Substitutions in a nanobody against a TusA-related sulfurtransferase

Target, a TusA-related sulfurtransferase from Anaerobranca: MKEHFFNCGTETSLDLKRLRKQLKEMEVNDRIVIRLEGADAQQSEGIVEELERQGFDFQPHGGHEREYYYTAIKTR

Starting binder, a 113-residue nanobody: DVQLQASGGGSVQAGGSLRLSCVASQNVSSMEFIGWYRQVPGSQRERVALIVFGNINYAGSVEGRFTISRDNAKNSIYLQMNNLKPEDSAVYYCRAVVSRSYWGQGTQVTVSS

Computed backbone of the complex, before any changes:
């Protein structure tokens, strides 16, 4: 089991492309925390789509002081 | 699993109003990604209105006419649709993202000229 971290910046298309590549390389039971800089709905839609496509269970978190992130585990 | 039951669709003339409801089987107050999408046959499902991390986002085509809201006591999300146009005709789906995406069964909205 490995733990991974990913930070989304302001370049949604590029960030999602990089996220897709990292998620593809993860093994089952690996975990990732995906951090966002803001509550951008299009960015969140993209993150959720990639997590579902690549076989992750995940949970969105609206953290304290505008810290937004997803925690996820690869299940297949 | 979360089950979502959508209702409130129907037929209305242009300029009219409808209110869509979506009742969840689990507590909506803890859901950080909820909202409404719509789909016409042959097209991709498109975003209408979302509440993501407490922030509301509307598609440009509906902003100022549609209002999304949440009623935690009733485990429901709503879409108030005012000044409806024929191009708003679609099947409307509610969505909740918890451990994955959960979708309502859809409710048809038909707006005639």
């Amino acid at each position: 089991m490995k733990e991974h971290f990913f930070n989304c910046g302001t370049e949604t298309s590029l960030d999602l492309k990089r996220l897709r590549k990292q998620l593809k390389e993860m093994e089952v039971n690996d975990r990732i925390v995906i951090r966002l800089e803001g509550a951008d709905a299009q960015q969140s839609e993209g993150i959720v789509e990639e997590l579902e496509r690549q076989g992750f269970d995940f949970q969105p978190h609206g953290g304290h002081e505008r810290e937004y992130y997803y925690t996820a585990i690869k299940t297949r | 699993d979360v089950q979502l039951q959508a209702s409130g669709g129907g037929s209305v003339q242009a300029g009219g109003s409808l209110r869509l409801s979506c009742v969840a089987s689990q507590n909506v107050s803890s859901m950080e990604f909820i909202g409404w999408y719509r789909q016409v046959p042959g097209s991709q499902r498109e975003r209408v209105a979302l509440i993501v991390f407490g922030n509301i986002n509307y598609a440009g085509s509906v902003e100022g006419r549609f209002t999304i809201s949440r009623d935690n006591a009733k485990n429901s999300i709503y879409l108030q649709m005012n000044n409806l146009k024929p191009e708003d005709s679609a099947v409307y789906y509610c969505r909740a993202v918890v451990s994955r995406s959960y979708w309502g069964q859809g409710t048809q909205v038909t707006v005639s000229s």

The site spanned a target helix (Ala41 to Glu52), the loop before it and neighbouring strands. The binder's Phe33 lay against the helix, its framework Tyr37 and Arg47 engaged target Glu45, its CDR2 Phe53 sat among target Ala39, Pro60, His61, Gly62, Tyr68 and Tyr70, and its CDR3 reached target Glu52 and Phe58. Numbering runs sequentially along each chain, without an antibody scheme. All structures and binding effects here came from computational prediction, not laboratory measurement.

1. The bottom line on p.Phe33Lys, p.Leu50Gly, p.Ser99Lys and p.Ser101Arg together was far poorer predicted binding than the starting baseline. No reliable binding arrangement emerged. Binder Phe33 had covered target Ser44, Glu45 and Val48, while the serines had hydrogen-bonded to target Phe58 and Glu52, but no single substitution could be blamed.

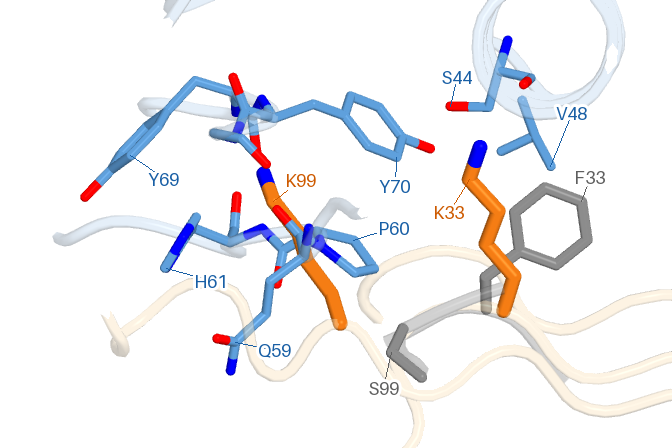
Substitutions p.Phe33Lys and p.Ser99Lys overlaid on the baseline pose, with old side chains gray, new ones orange and target residues, including Ser44, Val48 and Pro60, blue. In every panel, a dashed line is a polar contact in that particular model; the text follows the consensus of the predictions, so the two can differ.

2. With p.Ser101Gly, modelled binding dropped sharply. Serine had hydrogen-bonded to target Glu52 through both backbone and side chain. Glycine kept only the backbone bond, suggesting that the hydroxyl mattered, although added flexibility may also have hurt.

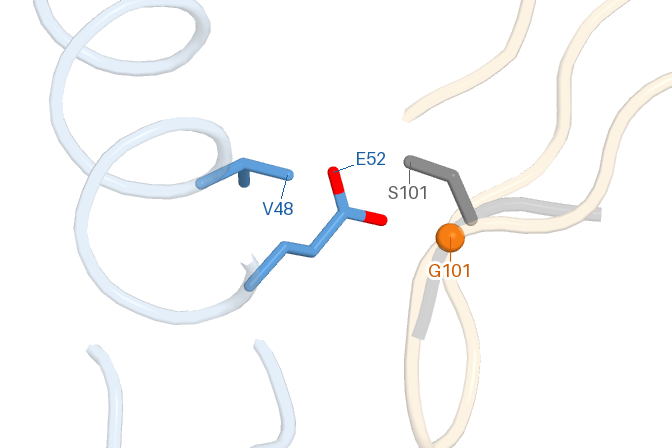
Substitution p.Ser101Gly beside target Val48 and Glu52.

3. The p.Arg95His design was predicted to bind much less tightly than the baseline. Arginine had only grazed target Glu45, Val48 and Glu52, yet without it the binder could not be placed with confidence. Its positive charge probably complemented those glutamates better than a shorter, mostly neutral histidine could.

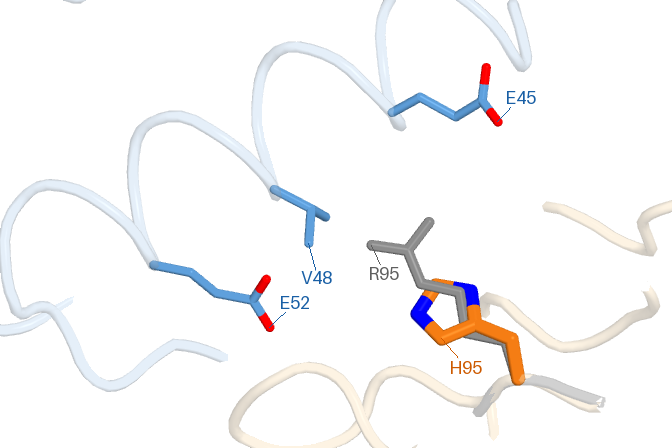
Substitution p.Arg95His overlaid on the baseline pose, near target Glu45, Val48 and Glu52.

4. For p.Leu50Phe, the computed binding verdict was strongly unfavorable. Leucine had scarcely reached target Ala41, whereas phenylalanine rested against it, and contacts appeared elsewhere with target Gln42, Leu36 and Tyr68. These gains did not explain the loss.

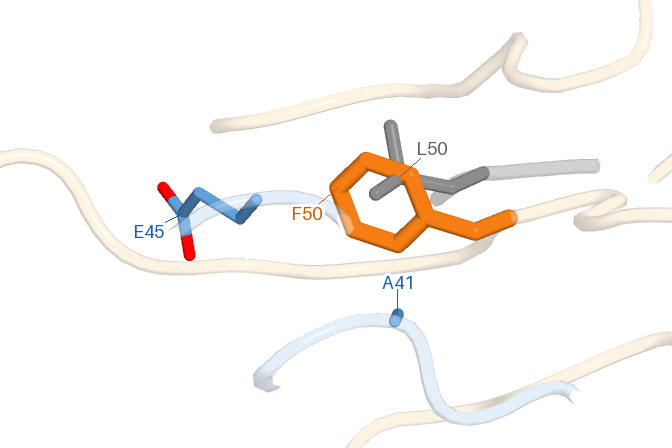
Substitution p.Leu50Phe beside target Ala41 and Glu45.

5. When the binder carried p.Asn55Arg, its complex was predicted to form about as readily, and the baseline stayed. Both side chains leaned on target Ala39, so the extra length and charge apparently found no useful partner.

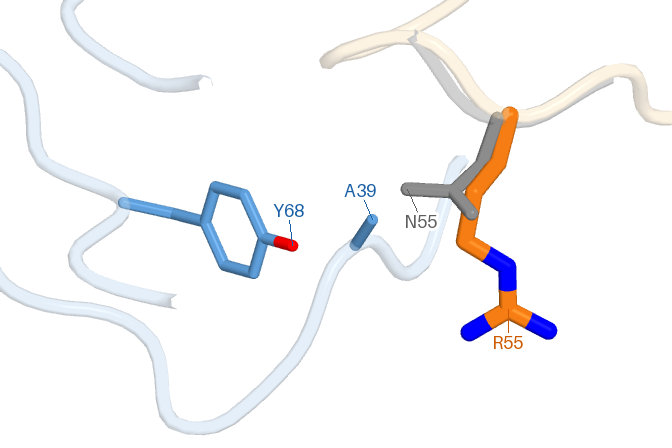
Substitution p.Asn55Arg near target Ala39 and Tyr68.

6. The substitution p.Phe53Gln was expected to weaken the complex greatly. Glutamine still met target Gly62 and Tyr68 but gave up Ala39, Pro60, His61 and Tyr70. This ring-rich patch seemed to suit a broad aromatic face better than a flexible amide.

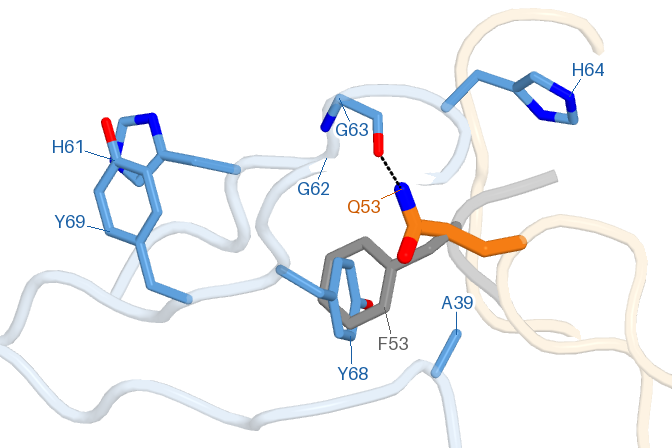
Substitution p.Phe53Gln among target Ala39, His61, Gly62 and Tyr68.

7. The upshot of p.Arg100Val was much poorer predicted binding. Arginine had only skimmed target Glu52, Asp57 and Phe58, but the valine design had no dependable pose. Losing a positive charge near those acids was one plausible cause.

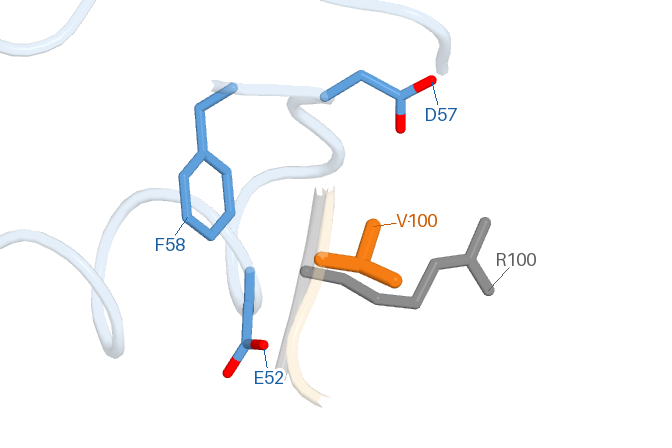
Substitution p.Arg100Val near target Glu52, Asp57 and Phe58.

8. With p.Ser101Tyr, modelled binding fell steeply. Serine's hydrogen bonds to target Glu52 gave way to an uncertain arrangement. Since glycine had also fared badly, the position appeared to need a side chain both small and able to hydrogen-bond.

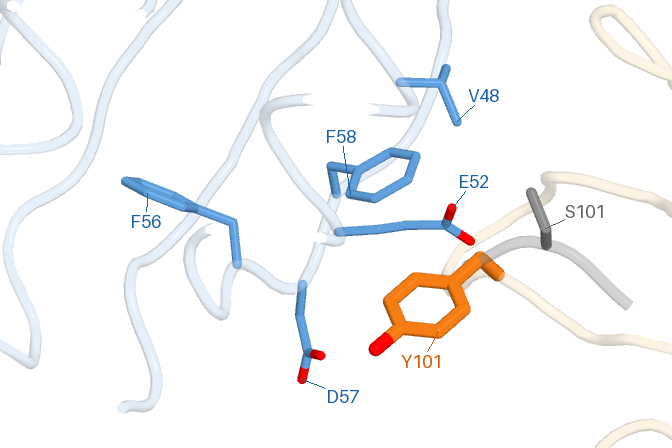
Substitution p.Ser101Tyr near target Val48, Glu52 and Phe58.

9. The p.Phe33Asn design was predicted to bind far less tightly than the baseline. The ring had lain across target Ser44, Glu45 and Val48, and no convincing complex emerged without it. A small polar amide probably could not cover the nonpolar surface there.

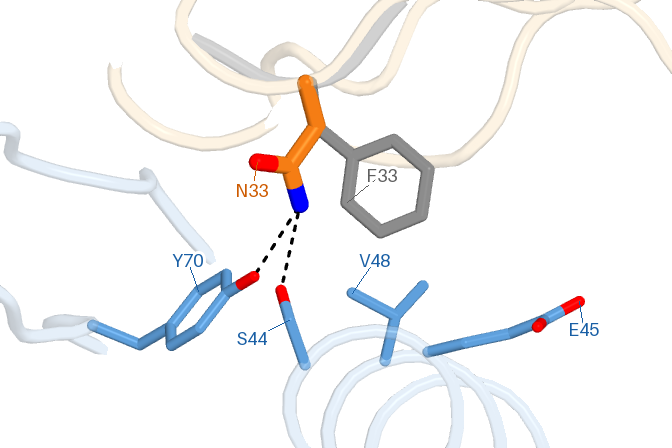
Substitution p.Phe33Asn facing target Ser44, Glu45 and Val48.

10. For p.Asn55Asp, the computed binding verdict was favorable, and this design became the baseline. Aspartate kept the contact with target Ala39, added packing against Ala41 and hydrogen-bonded to its backbone. A carboxylate suits the exposed amides at the start of a helix, which may have outweighed repulsion from nearby target Asp40. Binder Leu50 also settled against target Ala41 as binder Asn57 left it.

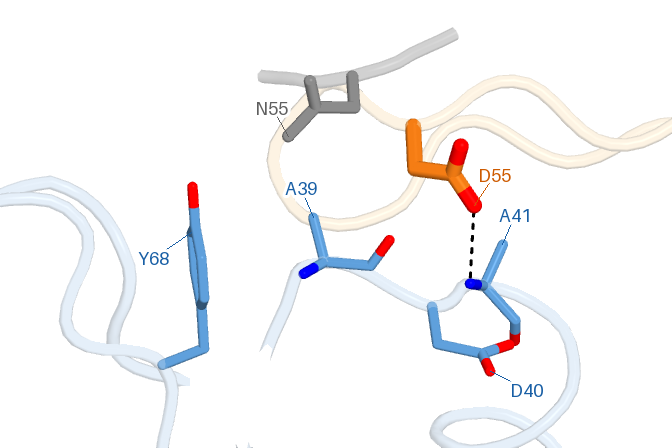
Substitution p.Asn55Asp beside target Ala39, Asp40 and Ala41.

11. When the binder carried p.Phe33Leu, p.Val52Pro, p.Asp55His and p.Ser99Thr, its complex was predicted to form far less readily. The replaced residues had touched the target's helix, loop and Phe58 backbone. Without a trustworthy pose, and with all changed at once, their effects could not be separated.

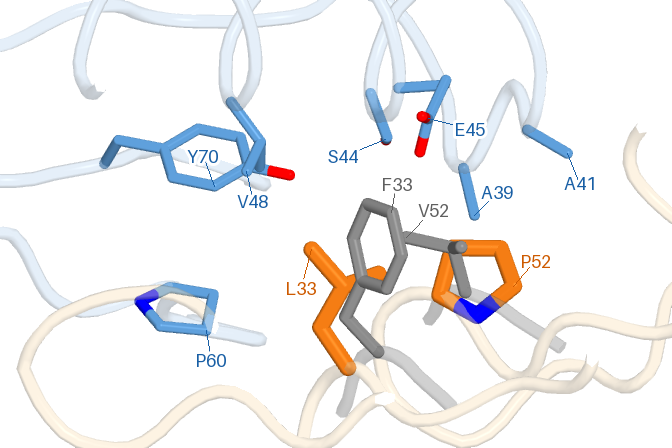
Substitutions p.Phe33Leu and p.Val52Pro near target Ala41, Ser44 and Val48.

12. Alone, p.Val52Pro was expected to weaken the complex severely. Valine had rested on target Ala41 and Ser44, whereas the proline design could not be reliably positioned. Proline restricts the backbone and lacks an amide hydrogen, so it may have distorted CDR2 beside binder Phe53.

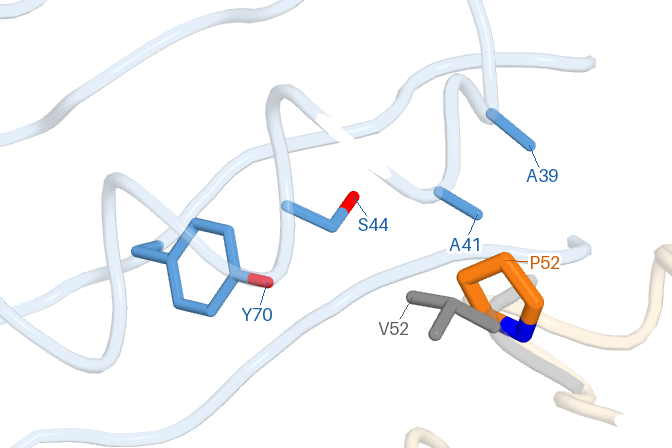
Substitution p.Val52Pro near target Ala39, Ala41 and Ser44.

13. The bottom line on p.Arg100Asn was poorer predicted binding. Asparagine hydrogen-bonded to target Asp57, where arginine had merely brushed target Glu52 and Phe58. As with valine, the charge was gone, and the new bond apparently did not compensate.

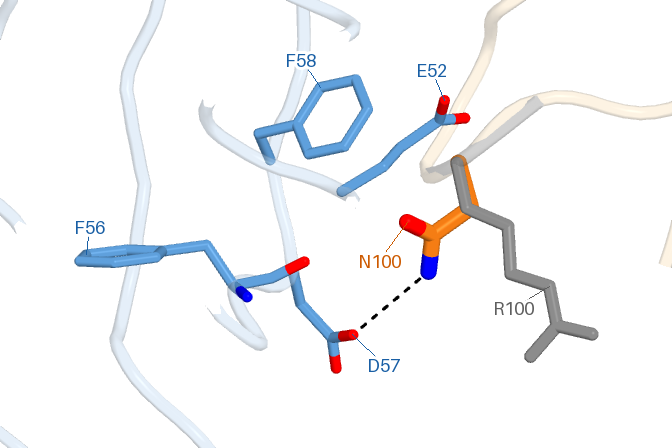
Substitution p.Arg100Asn beside target Glu52, Asp57 and Phe58.

14. With p.Leu50Phe, now on the Asp55 baseline, modelled binding again dropped sharply. Leucine here fitted against target Ala41 and Glu45, and phenylalanine left the pose unresolved. Both attempts suggested that the ring was too bulky for this position.

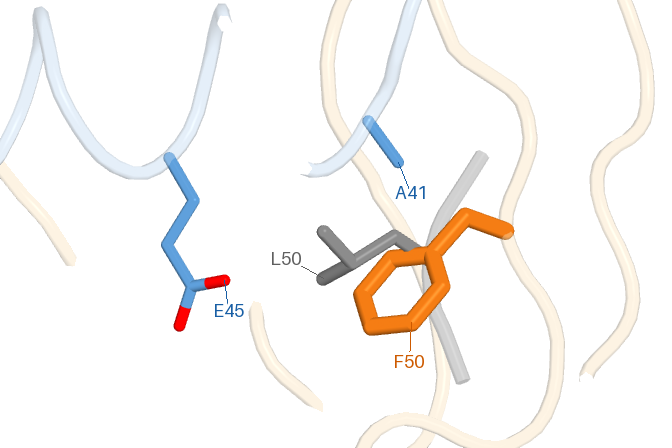
Substitution p.Leu50Phe facing target Ala41 and Glu45.

15. The design combining p.Glu32Val, p.Leu50Asp, p.Arg95Asp and p.Arg100Leu was predicted to bind far less tightly than the baseline. No credible arrangement emerged. Binder Arg95 had by now formed a salt bridge with target Glu52, and removing arginines while adding aspartates plausibly repelled the acidic helix, though individual contributions were unknown.

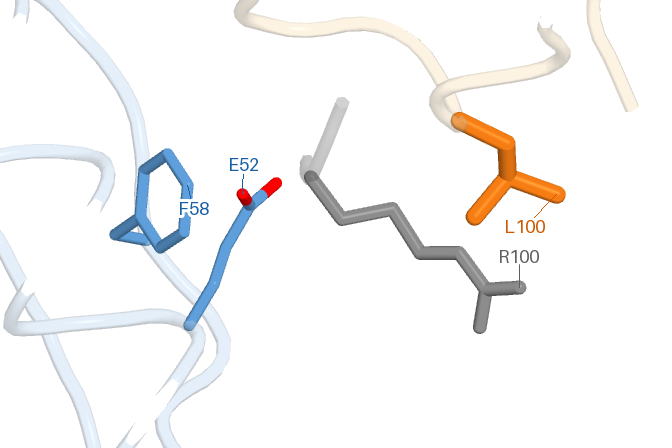
Substitution p.Arg100Leu overlaid on the baseline pose, near target Glu52 and Phe58.

16. For p.Val52Leu, the computed binding verdict was favorable, making this the baseline. Leucine retained target Ala41 and Ser44 and also reached Ala39, probably filling the space beside these small residues better. Other contacts shifted: binder Phe53 traded target Gly62 for Leu36, and binder Phe33 and Leu50 drew away from target Glu45.

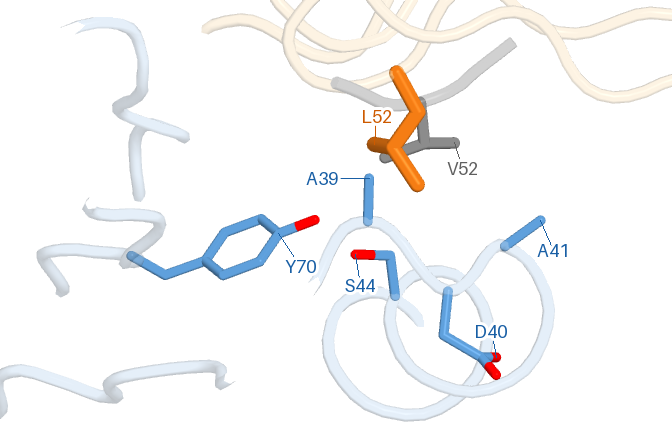
Substitution p.Val52Leu near target Ala39, Ala41 and Ser44.

17. When the binder carried p.Glu32Trp, its complex was predicted to form about as readily, so glutamate stayed. Tryptophan added target Gly62 to the existing contacts with Pro60 and His61, but covering more of this edge brought no evident benefit.

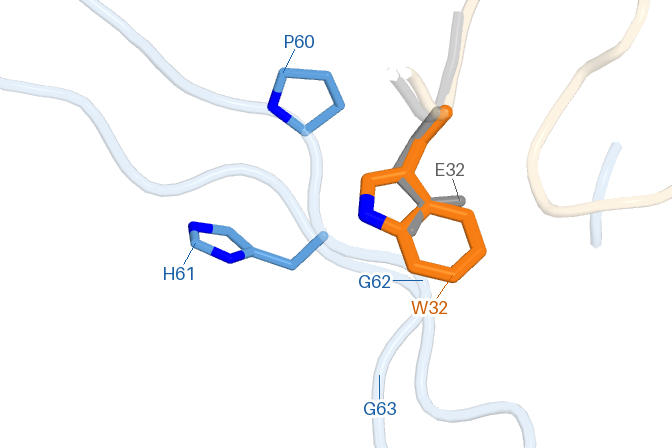
Substitution p.Glu32Trp beside target Pro60, His61 and Gly62.

18. Together, p.Asp55Trp, p.Val98Thr, p.Ser99Gly and p.Arg100Lys were expected to strengthen the complex, and all were kept. Aspartate by then touched only target Ala39; tryptophan preserved that contact and hydrogen-bonded to target Tyr68. Threonine turned valine's glancing approach into a hydrogen bond with target Gln59, glycine kept the backbone bond to target Phe58, and lysine conserved the positive charge. The new bonds may have helped, but no substitution was tested alone.

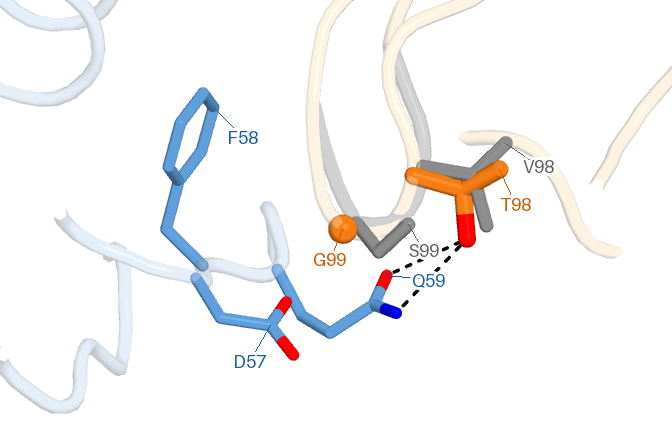
Substitutions p.Ser99Gly and p.Val98Thr along target Asp57, Phe58 and Gln59.

Design 18 was the best overall, with a confidently modelled interface and far better predicted binding than the start. Its net substitutions were p.Val52Leu, p.Asn55Trp, p.Val98Thr, p.Ser99Gly and p.Arg100Lys.

Final binder: DVQLQASGGGSVQAGGSLRLSCVASQNVSSMEFIGWYRQVPGSQRERVALILFGWINYAGSVEGRFTISRDNAKNSIYLQMNNLKPEDSAVYYCRAVTGKSYWGQGTQVTVSS

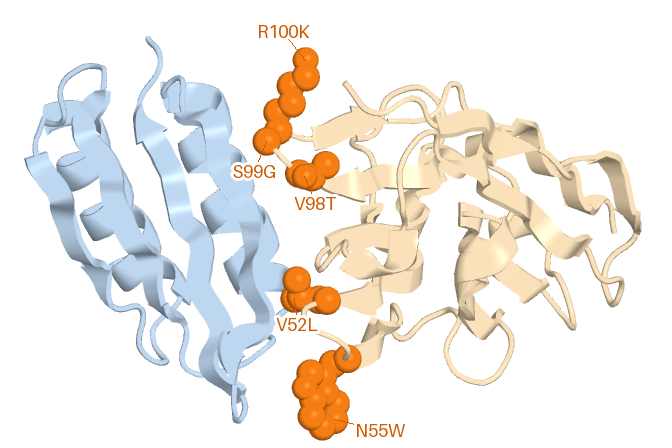
The whole final complex, with the target pale blue, the binder pale orange and side chains that differ from the start as orange spheres.

For this target, the predictions favored a binder with aromatic Phe33 on the helix, aromatic Phe53 on the ring-rich patch, and leucines at 50 and 52. In CDR3 they favored small, polar Ser101 facing target Glu52 and positive side chains at 95 and 100, even where direct contact was faint. Binder Tyr37 and Arg47 held target Glu45, and binder Val97 covered target Val48 and Phe58, though none was varied.

Binder positions 32 and 55 were more permissive, and both improved designs that changed 55 made a new hydrogen bond there. Binder Thr98 and Gly99, bonded to the target's strand, were supported only in combination. The predictions argued against polar replacements for either interface phenylalanine, aromatic bulk at 50 or 101, glycine at 101, proline at 52, and removing positive charge opposite the target's acidic residues.